# Nanobody design against a DUF4412 protein

The target is a DUF4412 domain-containing protein from Pseudidiomarina.

Target sequence: MLMKKLILSALALCCSNLAWADGSATIMSGGTTSKVEFAEGKYLRMEAPESGGYMLMRDDKLYSVVSEGGAVMVVDIAAAMRAMGSAGQQESFWDDDIAEVKSFYKTGESETVAGITGEVYKLETLNQNGNAQTSILVLTEHETVVELSEAMYHMSQTLVSAAGEETPQSLAAMYNNVIAHGMGILRQGDEFELVSVTDTAPEADRFRLPAEPMQIPVNR

Starting nanobody, numbered sequentially rather than by antibody convention: QVQLVESGGGLVQAGGSLRLSCAASGFPFLVWRMEWYRQAPGKEREGVASLMNFGHGTRYADSVKGRFTISRDNAKNTVYLQMNSLKPEDTAVYYCNVLALSPTNGFQDYWGQGTQVTVSA

Predicted starting complex, target first:
Amino acid sequence: MLMKKLILSALALCCSNLAWADGSATIMSGGTTSKVEFAEGKYLRMEAPESGGYMLMRDDKLYSVVSEGGAVMVVDIAAAMRAMGSAGQQESFWDDDIAEVKSFYKTGESETVAGITGEVYKLETLNQNGNAQTSILVLTEHETVVELSEAMYHMSQTLVSAAGEETPQSLAAMYNNVIAHGMGILRQGDEFELVSVTDTAPEADRFRLPAEPMQIPVNR
Amino acid sequence: QVQLVESGGGLVQAGGSLRLSCAASGFPFLVWRMEWYRQAPGKEREGVASLMNFGHGTRYADSVKGRFTISRDNAKNTVYLQMNSLKPEDTAVYYCNVLALSPTNGFQDYWGQGTQVTVSA
């Protein structure tokens, strides 16, 4: 009885862990619609129509892939940030306007985004000027949306690490209030909105590098 | 070689709008960051808006937040600055700056010649 219970429990956990919600999505961010493909919480391909290419996360690394005049260029983002720092470029990855998280709570309201009903939360913060700010988040436990959010969190964390910066309060708040609780984001204020999502797994070669990363010249 | 040409400046009354454009030529391989700067007479040049190519990233000077929007049309290799609710203190020469990766020289800054914006009271 005891041995059979332990085996069944282990199999149930393995089955849960093997049920990854791979998929694709269209998101609205910064006024721009982008297609995103994701798998296993750590592979992400995000098309960037403004740049004419895409970003690819794999193996805890982030790449920019650009096509120009029929040539494909792959840039390791961490290597590029190091080269940019050597050239005297000092700007941080991004200004994080959040100085302090004051509260995060469920409002009791619901909102449907992309055909998925989520719960409405408020994030209350102080900005760097000491002014109070309120952000609306619509969150869900929908498995495919959770995996999308985990992949995007991992991408953001990879960027921050590549820049050699401390974790921004906004990224820490996303982890502490959303990701660590098994939730995904349907909408965040006017900054992010899920447009569509499907759980059709992308083909594995969508996450392969199309070329070797270019060598970035060192300034002398 | 890469050249940047700003356009869309002019004279406008306070409260009005203008859209600046910065057209790039000379085949940059990877544009990393695009920025708008401005310089009023007798003042130092200051950053106005910034756009990163590889993800989330616009940044604005506090004086223009909520009024100005930077954007890019990659198909036209063009950067825009939409300026709304213009004020006389926005009067300046506006410069486009592009940080791009050169295969032979690494990261290089490229500057336009500037376009004049004048906001009358």

All structures and binding outcomes here are computed, not measured.

## Around the target's central helix

Should we consider F to H at binder position 107 a downgrade from the starting design?

Prediction: Yes, a downgrade. In CDR3, F107 rests against A80, A83 and M84 on a target helix, whereas the histidine variant cannot be placed reliably. A smaller, more polar ring probably suits this nonpolar surface poorly. Phenylalanine stays.

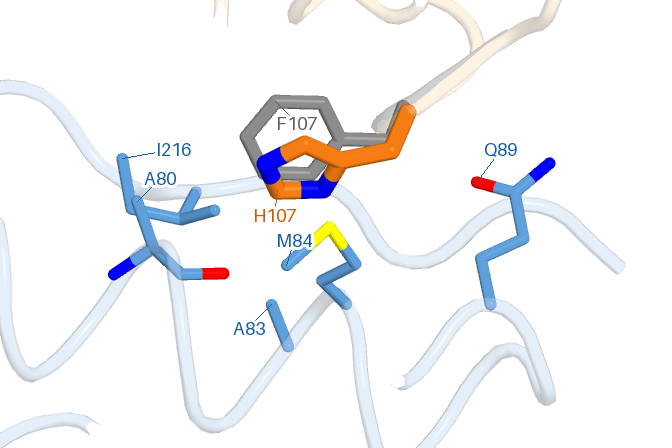
F to H at binder position 107, with the old side chain gray, the new one orange, and target residues including A80, A83 and M84 blue. Dashes in these pictures mark polar contacts in a single prediction; the description keeps to bonds found in a majority of the models.

How do P to V at position 28 and L to I at position 99 change binding?

Prediction: They erode it, and neither is kept. Binder P28 in CDR1 only grazes target E68, and binder L99 in CDR3 grazes target M84 and Q89. The new design has no dependable binding arrangement. Such light contacts do not explain the loss, and either substitution could be responsible.

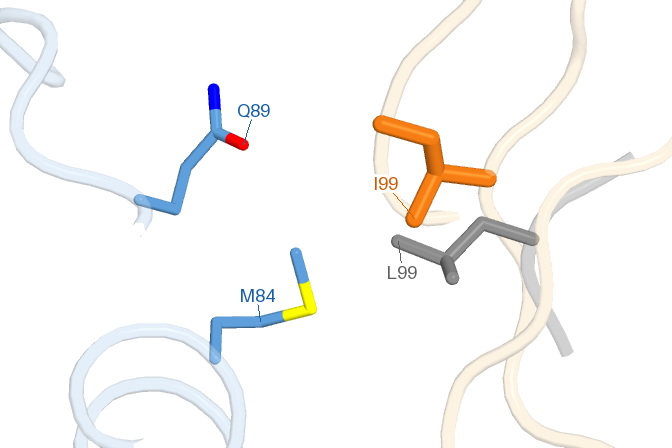
L to I at binder position 99, with target M84 and Q89.

Is G to D at position 55 an upgrade or a downgrade?

Prediction: Neither; a sideways move. The CDR2 glycine has no steady partner, while aspartate lies against the target's M55. The binder shifts, bringing its H56 against target T32 and its D62 into a hydrogen bond with target N129. These extra contacts bring no clear predicted benefit, so the starting design stands.

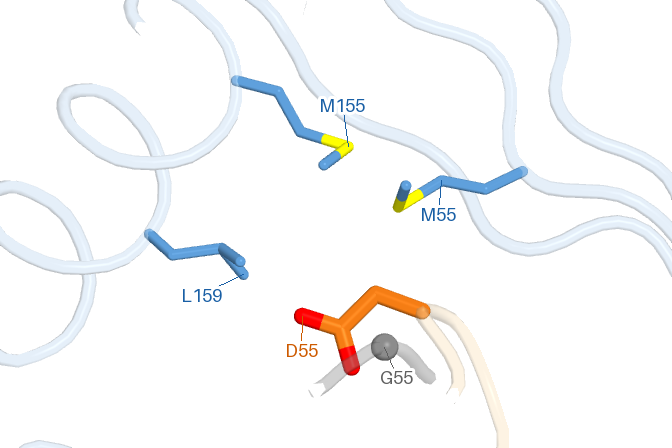
G to D at binder position 55, with target M55, M155 and L159.

Does L to Q at position 99 improve complementarity with the target?

Prediction: No, binding worsens. Leucine brushes target M84 and Q89, and with glutamine the binder's placement becomes uncertain. Leucine's shape and nonpolar character may support CDR3 itself, which would also fit the earlier design containing isoleucine. Leucine stays.

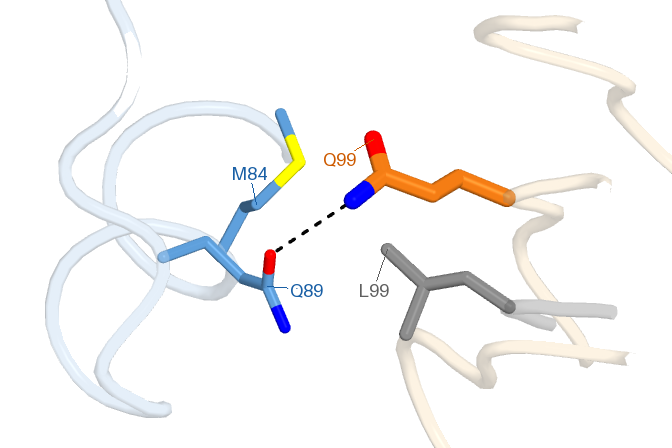
L to Q at binder position 99, with target M84 and Q89.

## The target's strands and the binder's CDR3

How would you rate L to Y at position 30, G to D at position 55 and T to E at position 104 together?

Prediction: Beneficial, most likely. In CDR1, L30 lies against target V75. Tyrosine spreads across target S64, V66, M73 and V75 and hydrogen-bonds to S64, a plausible match between a hydroxyl-tipped ring and a mostly nonpolar strand surface. Binder D55 skims target M55 and F93, and position 104 remains only lightly against target P217.

The binder also shifts: its W32 hydrogen-bonds to target E91, its M52 meets the same glutamate, and its N53 gains a backbone hydrogen bond with target S51. Tyrosine is a tempting explanation, but it is not tested alone. All three substitutions enter the best design so far.

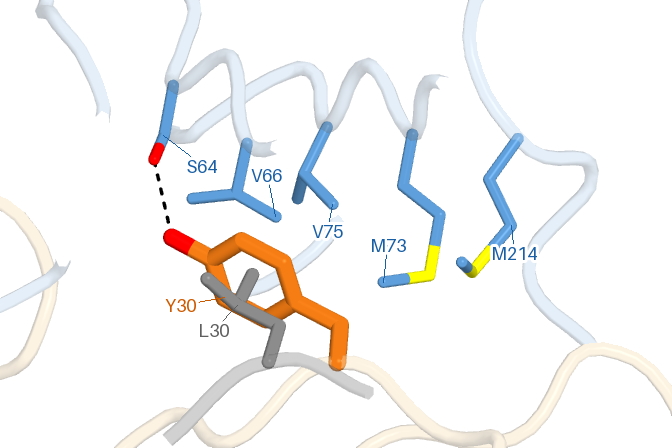
L to Y at binder position 30, with target S64, V66, M73 and V75.

Should N to R at position 105 with F to H at position 107 count as a downgrade from this new best?

Prediction: Yes, a large downgrade. Binder N105 hardly reaches target P217, while binder F107 covers target A80, A83 and M84. No reliable complex emerges after the change. The result echoes the loss with histidine alone, although this pair cannot reveal arginine's own effect. Both are dropped.

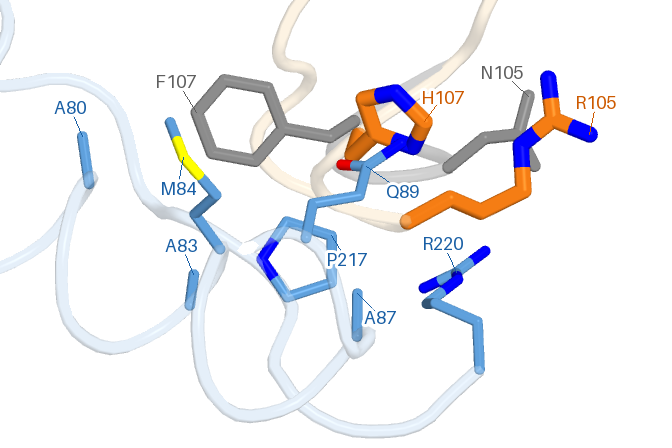
F to H at binder position 107 and N to R at 105, overlaid on the earlier pose near target A80, M84 and P217.

What do A to V at position 100 and F to H at position 107 do to binding?

Prediction: They erode it sharply and are set aside. Binder A100 has no consistent target contact, F107 again gives up its place on the target helix, and the new arrangement is uncertain. Every design with histidine here has fared worse, which suggests that the helix needs a nonpolar partner.

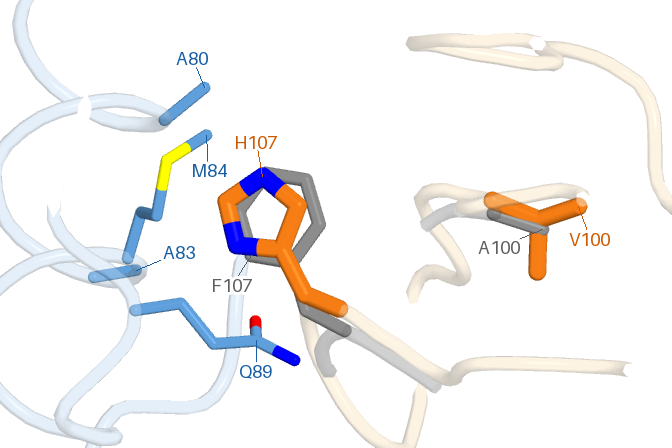
F to H at binder position 107 and A to V at 100, overlaid on the earlier pose near target A80, A83 and M84.

Is Y to M at position 30 with D to E at position 109 an upgrade or a downgrade?

Prediction: Neither, so the best design so far is unchanged. Methionine still covers target V66, M73 and V75 but loses the hydrogen bond to S64. At binder position 109, a hydrogen bond to target Q89 fades to a light touch, and binder W32 loses contact with target M81. Nonpolar coverage of the strands may matter more than either hydrogen bond.

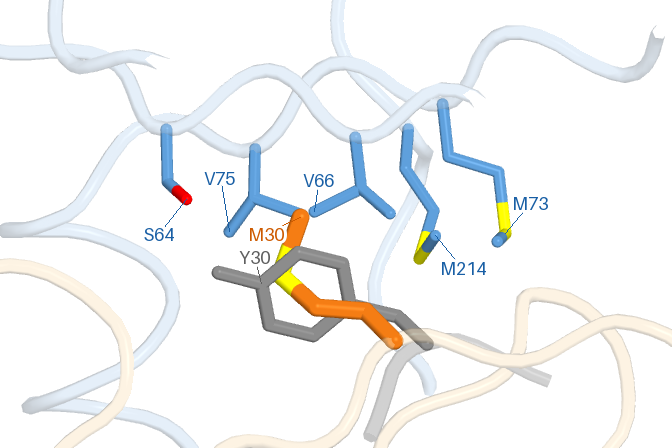
Y to M at binder position 30, with target S64, V66, M73 and V75.

## The rim of the interface

Do E to F at position 104 and N to D at position 105 improve the fit?

Prediction: No, binding worsens greatly, and neither is kept. Both original CDR3 residues merely skim target P217, and the variant has no trustworthy placement. The pair adds a bulky ring and moves a negative charge along the loop, but the contacts do not show which matters.

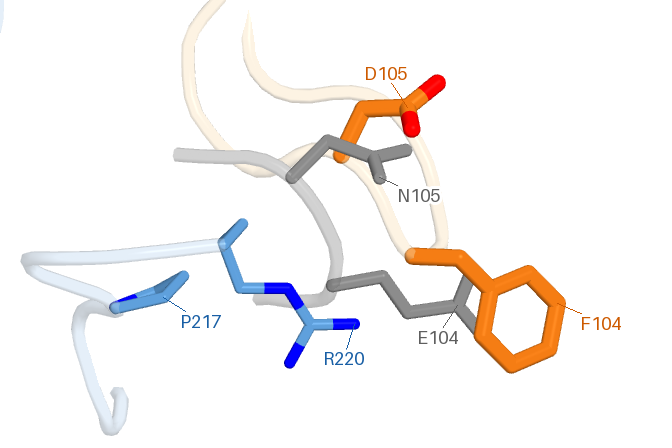
E to F at binder position 104 and N to D at 105, overlaid on the earlier pose near target P217 and R220.

How would you rate N to R at position 105 on its own?

Prediction: Beneficial, most likely, and it is carried forward. Arginine, like asparagine, only grazes target P217, while elsewhere binder H56 settles against target E50. The local contacts do not explain the gain. Still, we can now infer that the earlier pairing with H107 suffered from the histidine or the combination, rather than from arginine itself.

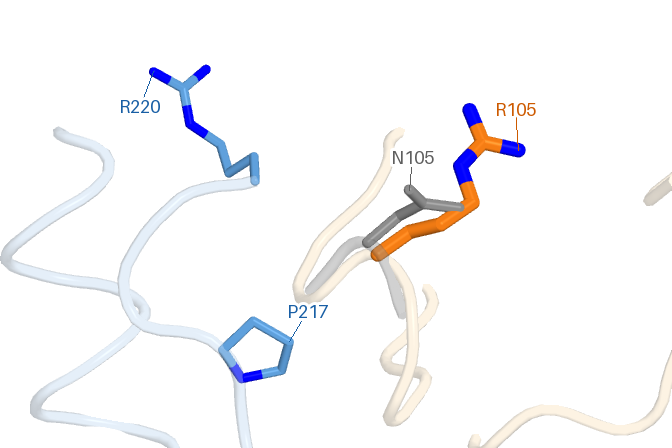
N to R at binder position 105, with target P217 and R220.

Is P to S at position 28 with A to V at position 100 a downgrade from the best design so far?

Prediction: No, an upgrade, and both are kept. Serine retains proline's light touch on target E68 and also brushes target M73. Position 100 still has no steady partner, but binder R59 gains a hydrogen bond to the backbone of target F93. The effect may be indirect, through loop shape, and neither substitution can be credited alone.

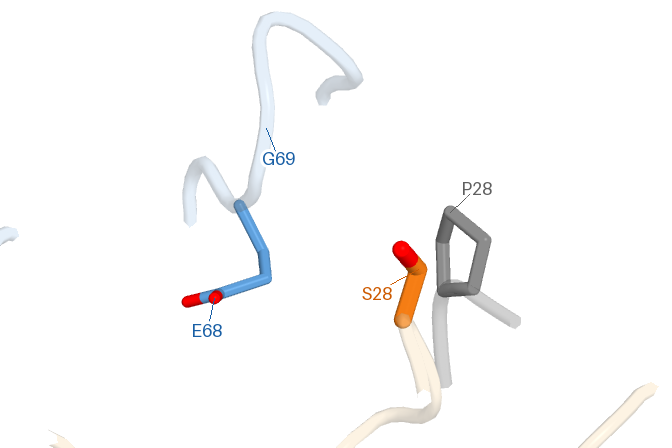
P to S at binder position 28, with target E68 and G69.

## CDR1, CDR2 and the target's loops

How do D to I at position 55 and G to L at position 106 change binding?

Prediction: They erode it and are dropped. Both positions go from glancing contact to close packing, isoleucine against target M55, F93 and L159, and leucine against target P217. The binder shifts and gains other contacts, including a salt bridge from its R33 to target E91. However, its R59 loses the bridge to E91, its W32 leaves target I77, and its F54 leaves target L159. The added bulk seems to displace more useful interactions.

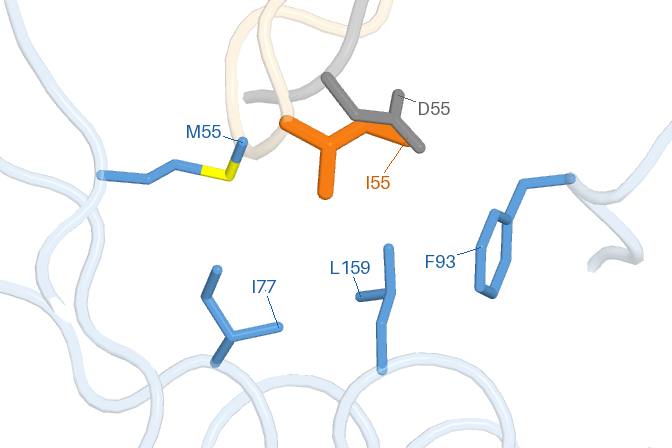
D to I at binder position 55, with target M55, I77, F93 and L159.

Is E to D at position 104 a step up or a step down?

Prediction: Neither; a sideways move. Both side chains carry a negative charge and scarcely reach target P217, so shortening this one by a carbon probably disturbs little. Glutamate stays.

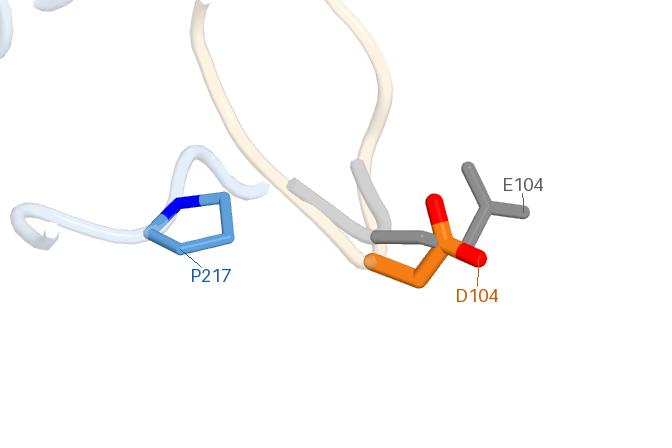
E to D at binder position 104, with target P217.

Do P to W at position 103 and R to Y at position 105 improve complementarity?

Prediction: No, binding worsens, and both are discarded. Tryptophan lies against target M214 as proline does, and tyrosine grazes target P217 as arginine does. The aromatic rings find no new partners. Losing proline's rigidity or the previously favorable arginine may be the cost, but the contacts leave this open.

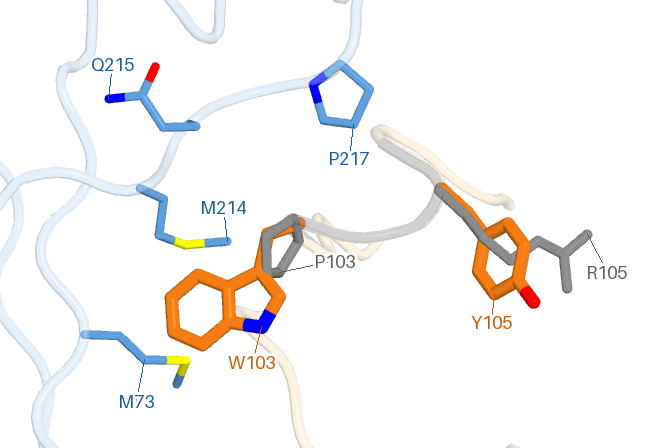
P to W at binder position 103 and R to Y at 105, with target M214 and P217.

How would you rate F to Y at position 29, Y to I at position 30 and F to S at position 54?

Prediction: Very harmful, most likely; none is kept. Binder F29 only brushes target M73, but Y30 covers the target strands and F54 nestles among target I77, M81, F93 and L159. The variant cannot be positioned with confidence. Small, polar serine would plausibly leave that hydrophobic patch unfilled, though its effect is not separated from the others.

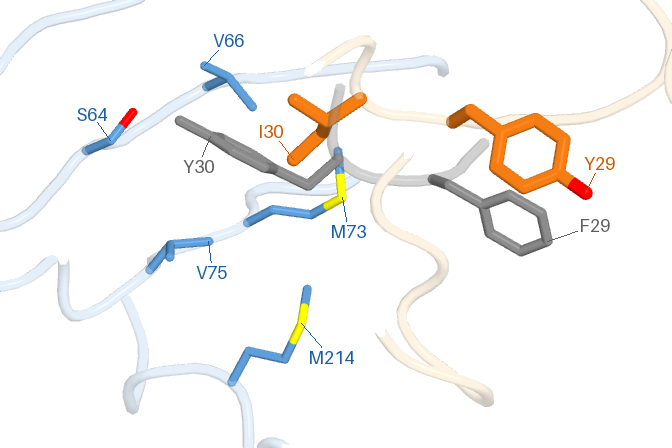
Y to I at binder position 30 and F to Y at 29, overlaid on the earlier pose near target S64, V66, M73 and V75.

Should D to G at position 55, S to L at position 102 and E to F at position 104 be considered a downgrade?

Prediction: Yes, a large one, and all are dropped. Position 55 keeps a light touch on target F93 but loses target M55, and position 102 keeps one on target M214 but loses P217. Phenylalanine meets target Q215, with a hydrogen bond between their backbones, and binder N77 hydrogen-bonds to target E68. Meanwhile, binder R33 takes over the salt bridge to target E91 from binder R59, which also loses its hydrogen bond to target F93. Disengaging R59 again accompanies a predicted loss, although no single substitution can be blamed.

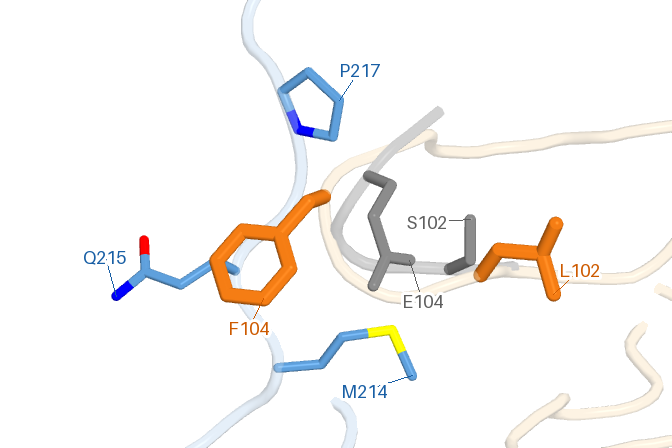
E to F at binder position 104 and S to L at 102, with target M214, Q215 and P217.

What does G to R at position 106 do to binding?

Prediction: It erodes it severely, so glycine stays. Glycine skims target P217, whereas arginine just reaches target R220. Binder P103 loses its hold on target M214, while binder K65 gains a salt bridge to target D95 and binder R105 meets target Q215. Like charges may repel here, but the design with leucine also fared worse, suggesting a need for glycine's small size or flexibility.

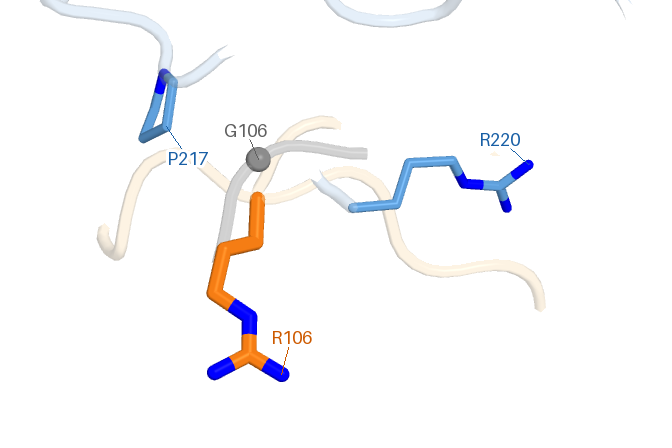
G to R at binder position 106, with target P217 and R220.

## The whole interface

The best design overall is: QVQLVESGGGLVQAGGSLRLSCAASGFSFYVWRMEWYRQAPGKEREGVASLMNFDHGTRYADSVKGRFTISRDNAKNTVYLQMNSLKPEDTAVYYCNVLVLSPERGFQDYWGQGTQVTVSA

It carries P to S at position 28, L to Y at 30, G to D at 55, A to V at 100, T to E at 104 and N to R at 105. Its predicted binding is far better than that of the start, and its interface is modelled with confidence.

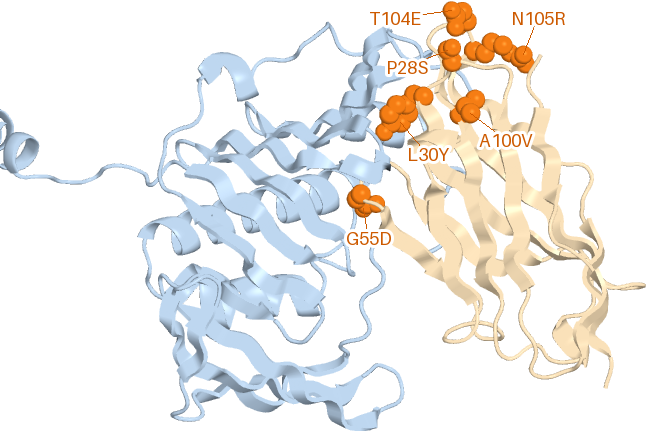
The final complex, with the target pale blue, the binder pale orange and the side chains that differ from the start as orange spheres.

What does this target want from a binder? The predictions favor broad nonpolar coverage. Aromatic side chains at binder positions 32, 54 and 107 together cover target I77, A80, M81, A83, M84, F93 and L159, with binder M52 also against target F93. Binder Y30 spans the strands at target V66, M73 and V75, where methionine appears acceptable too. Binder L101 joins target V75 to M214 and I216, and binder P103 adds contact with M214.

Among polar contacts, the predictions favor keeping binder R59 paired with target E91 and hydrogen-bonded to the backbone of target S92 and F93. Binder N74 adds a hydrogen bond to the backbone of target S51. At the binder's rim, they favor leucine at 99, arginine at 105 and glycine at 106, and accept either acidic residue at 104.

They disfavor histidine at 107, and the designs that put serine at 54 or add hydrophobic bulk between 102 and 106 all fare worse, though those substitutions come in combinations. Above all, the predictions favor preserving the aromatic core and the R59 contacts over collecting new contacts at the edges.